Substitutions in a minibinder against endoribonuclease YbeY

The binder covered an exposed strand of endoribonuclease YbeY from Commensalibacter, together with the loop before it and the helical surface beside it. The 65-residue minibinder paired its third strand with that target strand and laid its helix across the neighbouring surface. Every structure and outcome described here was computed, and none was measured.

Target sequence: MQPIYQTRQSLNEKLIVQERQWCRFMPKLLPLIYRIHQVLPITEETNLCFSNDLAIKKLNGQFRGKNKPTNVLTFELPDGGMVGGDIIFALQTIQKEASQNKRPFMHHLAHLMIHGLLHLQGYDHIYVNDAKEMEMKEALLLQKLNIPNPWKLYPLRSL

Starting binder sequence: GVITIEIEDKNINGEDYVFIRLFDFEGNLRMDIQISGEGEELREMAEFLVRVAQDHVDEVNRAHQ

Each mutant was compared with the parent sequence, meaning the best design at that point. All substitutions were in the binder.

F48->I with V52->D, both in the helix, reduced predicted binding. In the parent, F48 lay against target C23 and V52 against target M26, P27 and L30. The mutant could not be placed reliably on the target. A charge facing this nonpolar patch was a plausible cost, but its effect could not be separated from the loss of the aromatic ring.

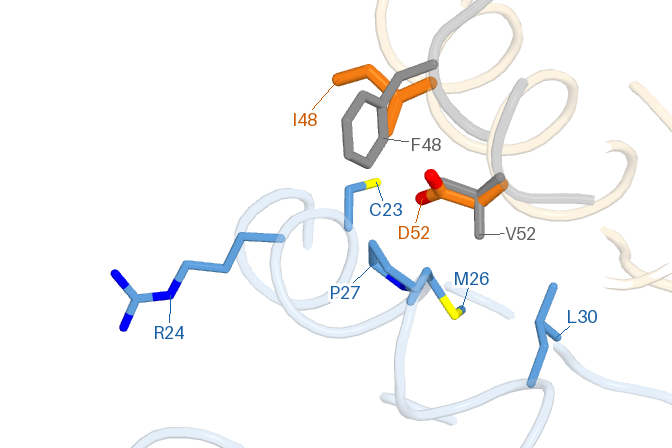
V52->D and F48->I near target C23, M26, P27 and L30, with old side chains in gray, new ones in orange and target residues in blue. Only one of the repeated predictions is pictured each time, with dashes for its possible hydrogen bonds; a bond that most other predictions lack is treated as absent in the text.

V52->F alone made predicted binding much weaker. Again there was no dependable model of the complex. Phenylalanine is nonpolar like valine, so the likely problem was its bulk in the space against target M26, P27 and L30.

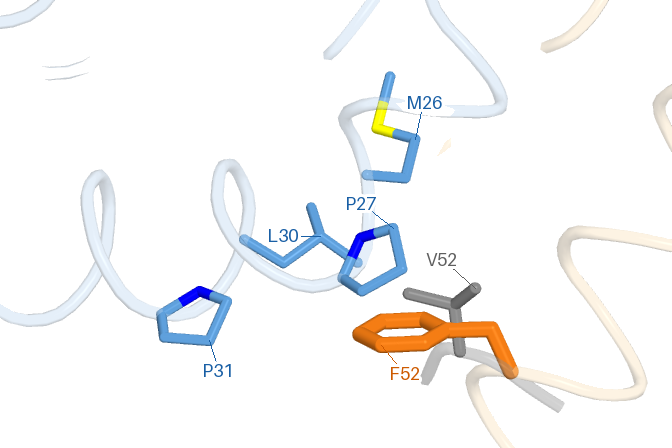
V52->F beside target M26, P27, L30 and P31.

With D32->E, in the third strand, predicted binding was greatly improved, and this mutant became the parent sequence. Both residues made backbone hydrogen bonds to target E13 and L15. Aspartate's packing against target K14 disappeared, and binder N28 moved from target L11 to R8. The longer acid may have been better able to reach the positive charge of K14, although the contacts in this model did not account for the gain.

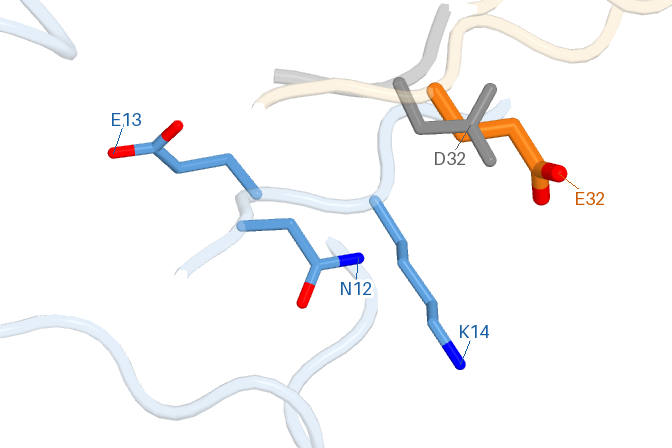
D32->E beside target N12, E13 and K14.

The loop substitution G27->Y left predicted binding essentially unchanged and was not kept. Neither residue held a steady contact with the target in this background, and binder N28 lost its contact with target R8 at no evident cost.

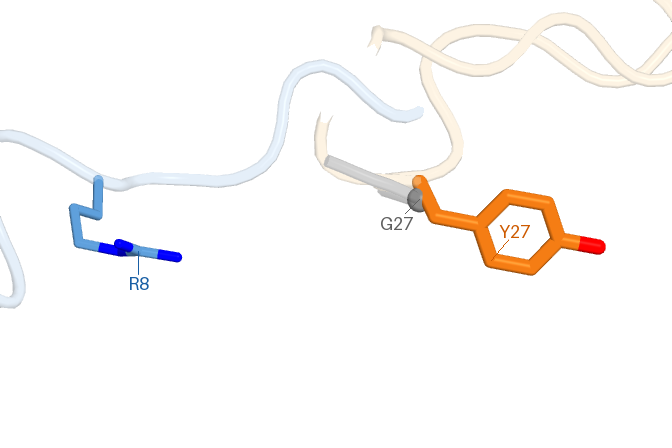
G27->Y near target R8.

Predicted binding was weaker with L29->N, in the same loop. Leucine had only grazed target S10, L11 and N12, whereas asparagine formed a backbone hydrogen bond with L11 and rested on N12. Elsewhere, binder N28 and E41 lost their packing against target R8 and R20, respectively, which may have outweighed the local gains.

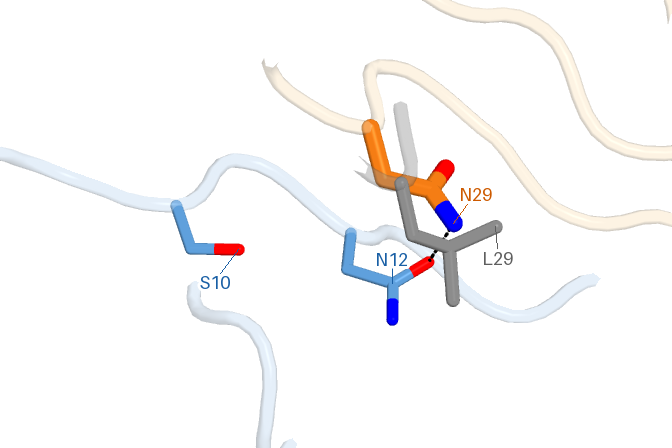
L29->N beside target S10 and N12.

Combining L29->N with E41->Y, in the helix, greatly reduced predicted binding. N29 made a hydrogen bond to target N12. Tyrosine still lay against target R20, but the salt bridge that glutamate had made to it was gone. Because L29->N alone had cost less, losing this charge pair probably added to the decline.

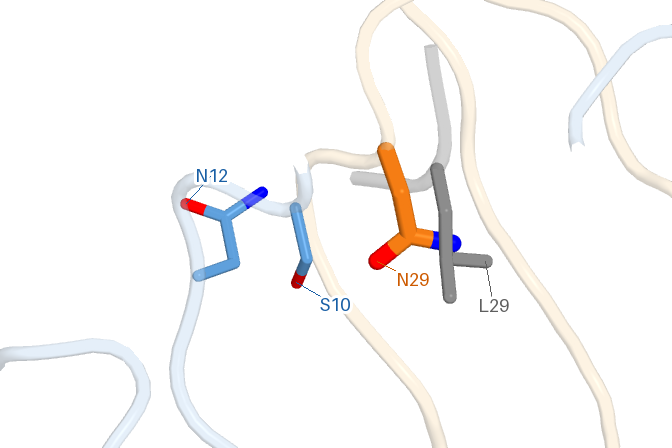
L29->N, from the mutant also carrying E41->Y, beside target S10 and N12.

R30->N in the third strand and H64->I near the end of the helix together weakened predicted binding. R30 had shared a backbone hydrogen bond with target E13, while asparagine only brushed target L11, N12 and E13. Isoleucine lost the faint contact of H64 with target Y34. Poorer strand pairing seemed the likelier cause, though neither substitution was tested alone.

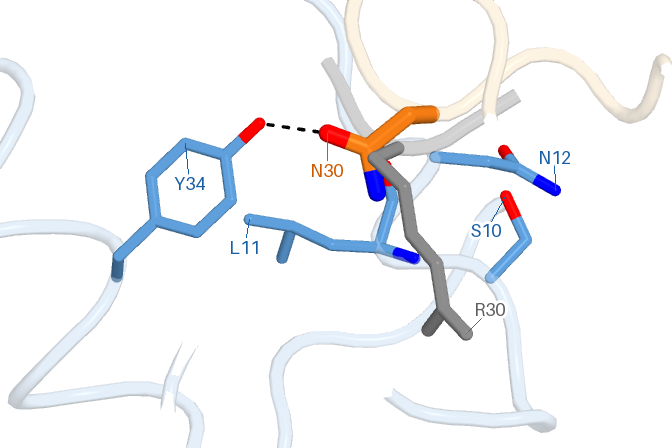
R30->N among target S10, L11, N12 and Y34.

The mutant with E6->D in the first strand and I35->Q in the third had much weaker predicted binding. Neither acid at position 6 kept steady contact with the target. I35 had rested on target V17, but glutamine made only marginal contact with target V17, R20 and C23. The binder shifted, and its E32 lost a backbone hydrogen bond to target E13. A polar side chain at this nonpolar spot may have unsettled the paired strands.

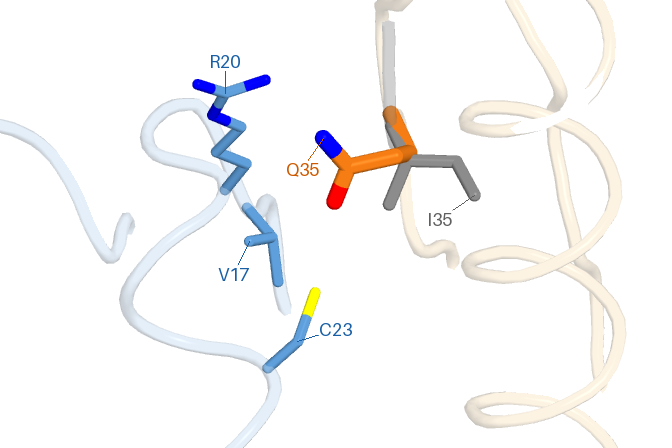
I35->Q near target V17, R20 and C23, with the old binder superimposed on the new pose.

I3->M near the amino terminus and V60->I in the helix made predicted binding much stronger, and both were carried into the parent sequence. Methionine lightly touched target Y34, where I3 had made no steady contact, and I60 lay against that ring as valine had. Binder R30 gained packing against target Y34 and H37, and binder L29 against target N12, while binder M31 lost contact with target L30. A closer fit around Y34 was a reasonable explanation, with the credit belonging to the pair.

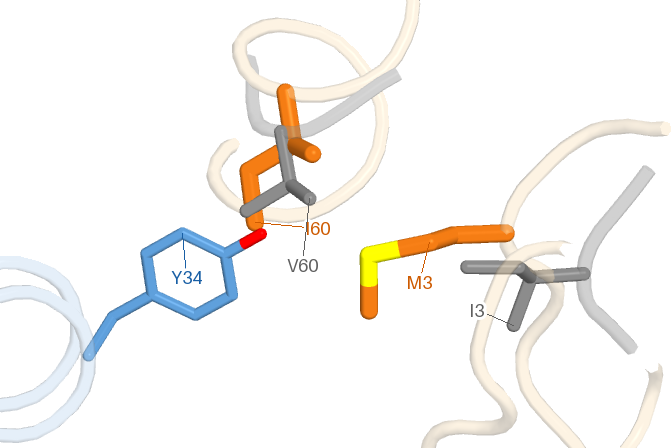
V60->I and I3->M around target Y34.

L29->H reduced predicted binding. Histidine sat against target N12 just as leucine had, and the only contact lost was a distant one, between binder F48 and target P27. The contacts gave no clear reason, although both polar replacements at this position had fared worse than leucine.

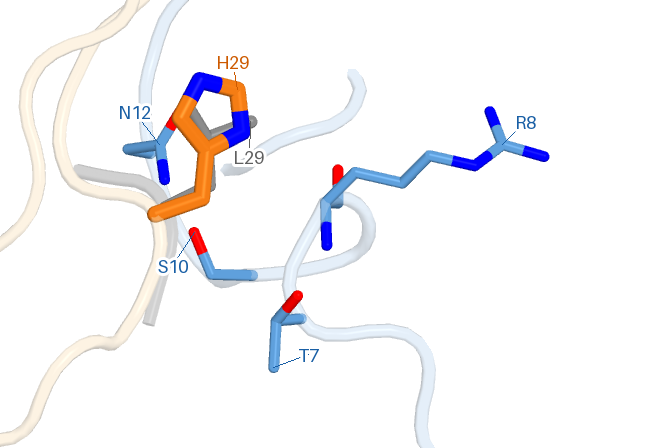
L29->H near target T7, R8, S10 and N12.

With I5->V in the first strand and V50->T in the helix, predicted binding stayed about the same, and the parent was retained. Neither position engaged the target steadily before or after. Binder F48 again lost contact with target P27, suggesting that this contact mattered little.

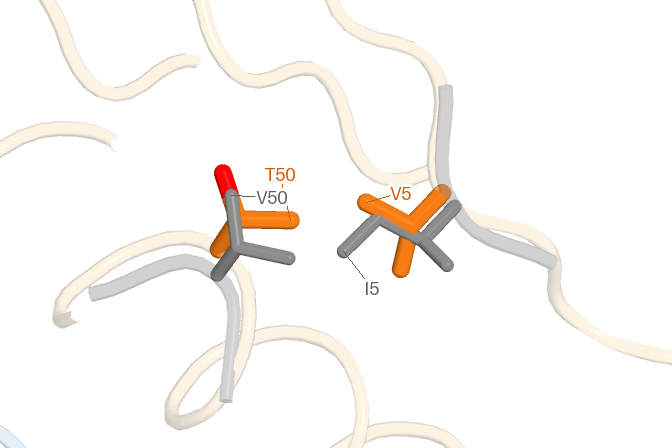
I5->V and V50->T, with no target residue close enough to be drawn.

E32->V gave weaker predicted binding. In the current parent, E32 formed a salt bridge with target K14. Valine preserved the backbone hydrogen bonds to target E13 and L15 and touched K14, but could not pair with its charge. Several other contacts also lapsed, including binder I35 with target V17. Since glutamate had outperformed both valine and aspartate, the position appeared to need charge and reach together.

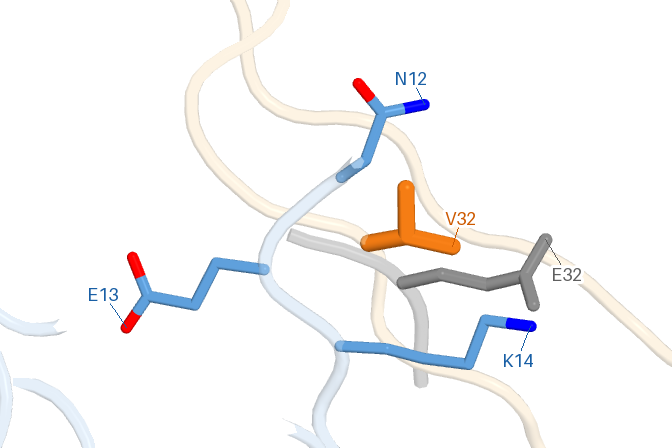
E32->V beside target N12, E13 and K14.

Predicted binding was reduced by E32->D with V52->T. Aspartate kept the strand pairing but lacked the salt bridge to target K14. Threonine, similar to valine in shape but more polar, stayed against target M26 and P27 and lost L30. Either could have contributed, and the first reversed a substitution that had helped on its own.

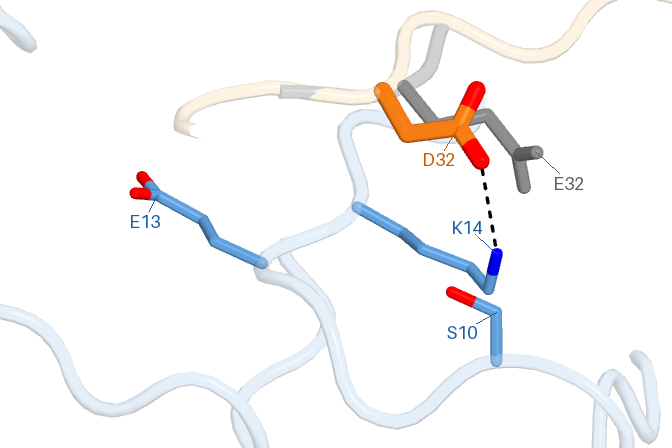
E32->D near target S10, E13 and K14.

R30->Y together with the helix substitution E44->K lowered predicted binding. R30 now formed a salt bridge with target E13 and lay against target Y34 and H37, of which tyrosine retained only Y34. E44 had paired with the charge of target R20, whereas lysine found no steady partner. The loss of either salt bridge could have been responsible.

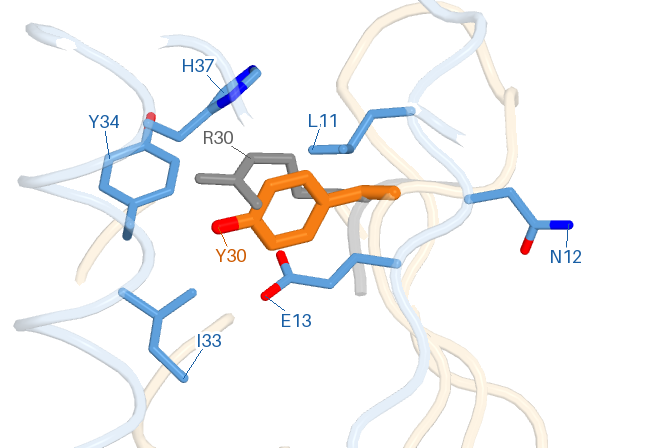
R30->Y among target E13, I33, Y34 and H37.

For R30->V alone, predicted binding was much weaker. Valine only skimmed target N12 and E13, giving up the salt bridge to E13 and the packing on target Y34 and H37. Arginine's length and charge apparently let it engage the target's strand and helix at once, which valine, tyrosine and asparagine had not reproduced.

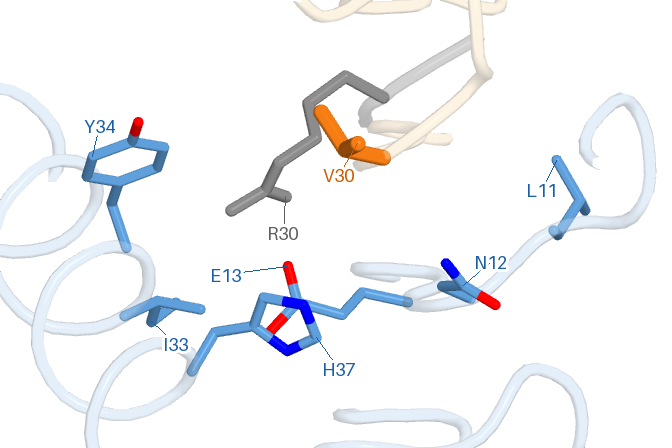
R30->V among target N12, E13, Y34 and H37.

At the next strand position, M31->R sharply reduced predicted binding. Methionine had nestled against target E13, L15 and I33. Arginine kept the latter two contacts and added a salt bridge to E13 and a hydrogen bond to the backbone of target L30, but binder R30 and I35 came away from target Y34 and V17, respectively. Placing a charge among nonpolar side chains probably cost more than the new bonds returned.

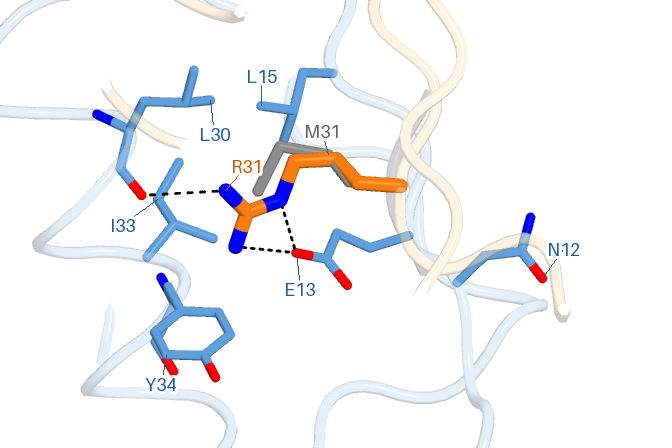
M31->R among target E13, L15, L30 and I33.

Q34->D in the third strand with L49->Q in the helix left predicted binding far weaker. Q34 had made backbone hydrogen bonds to target L15 and V17 and leaned on target I16, while L49 had covered target C23 and M26. The mutant's placement was too uncertain to assign contacts. Disturbed strand pairing and lost nonpolar packing were both plausible causes.

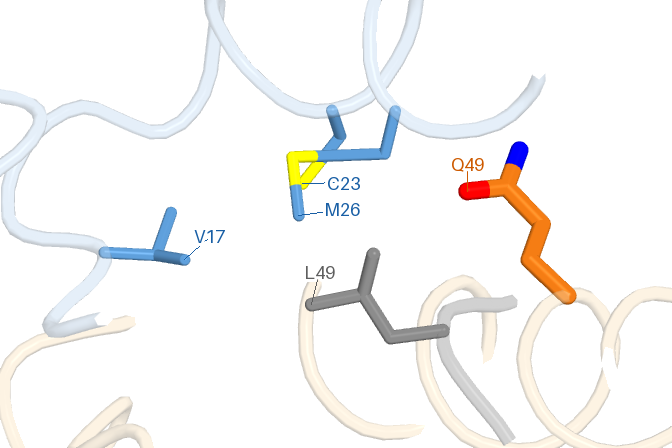
L49->Q near target V17, C23 and M26, with the mutant superimposed on the earlier design's pose.

M31->K with I35->V weakened predicted binding. Lysine formed a salt bridge with target E13 and exchanged contact with target I33 for L30, while the shorter valine scarcely reached target V17. Binder S36 gained a backbone hydrogen bond to V17, but binder R30 lost its packing on target Y34 and H37. As with arginine, a positive charge at position 31 may have disturbed its neighbour, although the smaller side chain at 35 could also have mattered.

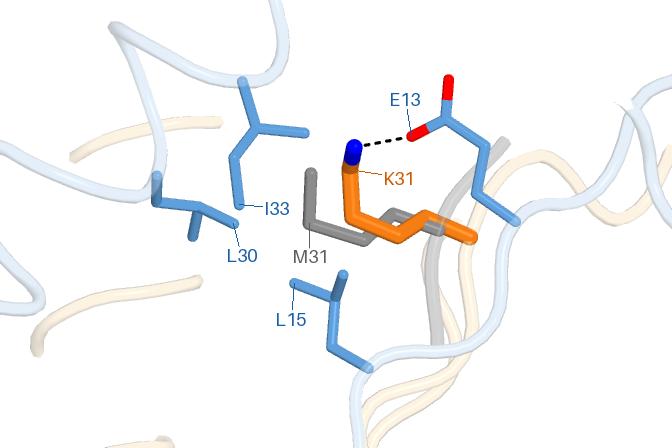
M31->K among target E13, L15, L30 and I33.

The best design overall carried I3->M, D32->E and V60->I. Its predicted binding was much stronger than that of the starting sequence, and its interface was modelled with confidence.

Final binder sequence: GVMTIEIEDKNINGEDYVFIRLFDFEGNLRMEIQISGEGEELREMAEFLVRVAQDHVDEINRAHQ

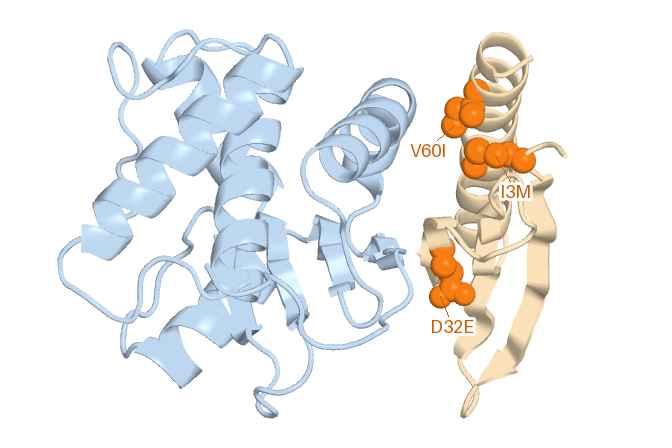
The whole final complex, with the target in pale blue, the binder in pale orange and the side chains that differ from the start as orange spheres.

The predictions favored a binder strand whose backbone, at positions 32 and 34, paired with target E13, L15 and V17. Along it, they preferred arginine at 30 to span target E13, Y34 and H37, glutamate at 32 to reach target K14, and nonpolar methionine at 31 and isoleucine at 35 to cover target L15 and V17. Leucine was preferred at loop position 29. On the helix, they favored acids at 41 and 44 facing target R20, and nonpolar residues at 48, 49 and 52 over target C23, M26, P27 and L30, with 52 kept small. M3 and I60 were favored as a pair beside target Y34. Support for positions 34, 35, 41, 44, 48 and 49 came only from double mutants. The models argued against bulk at 52, positive charge at 31, polar groups on the nonpolar patch, and removing the salt bridges around it.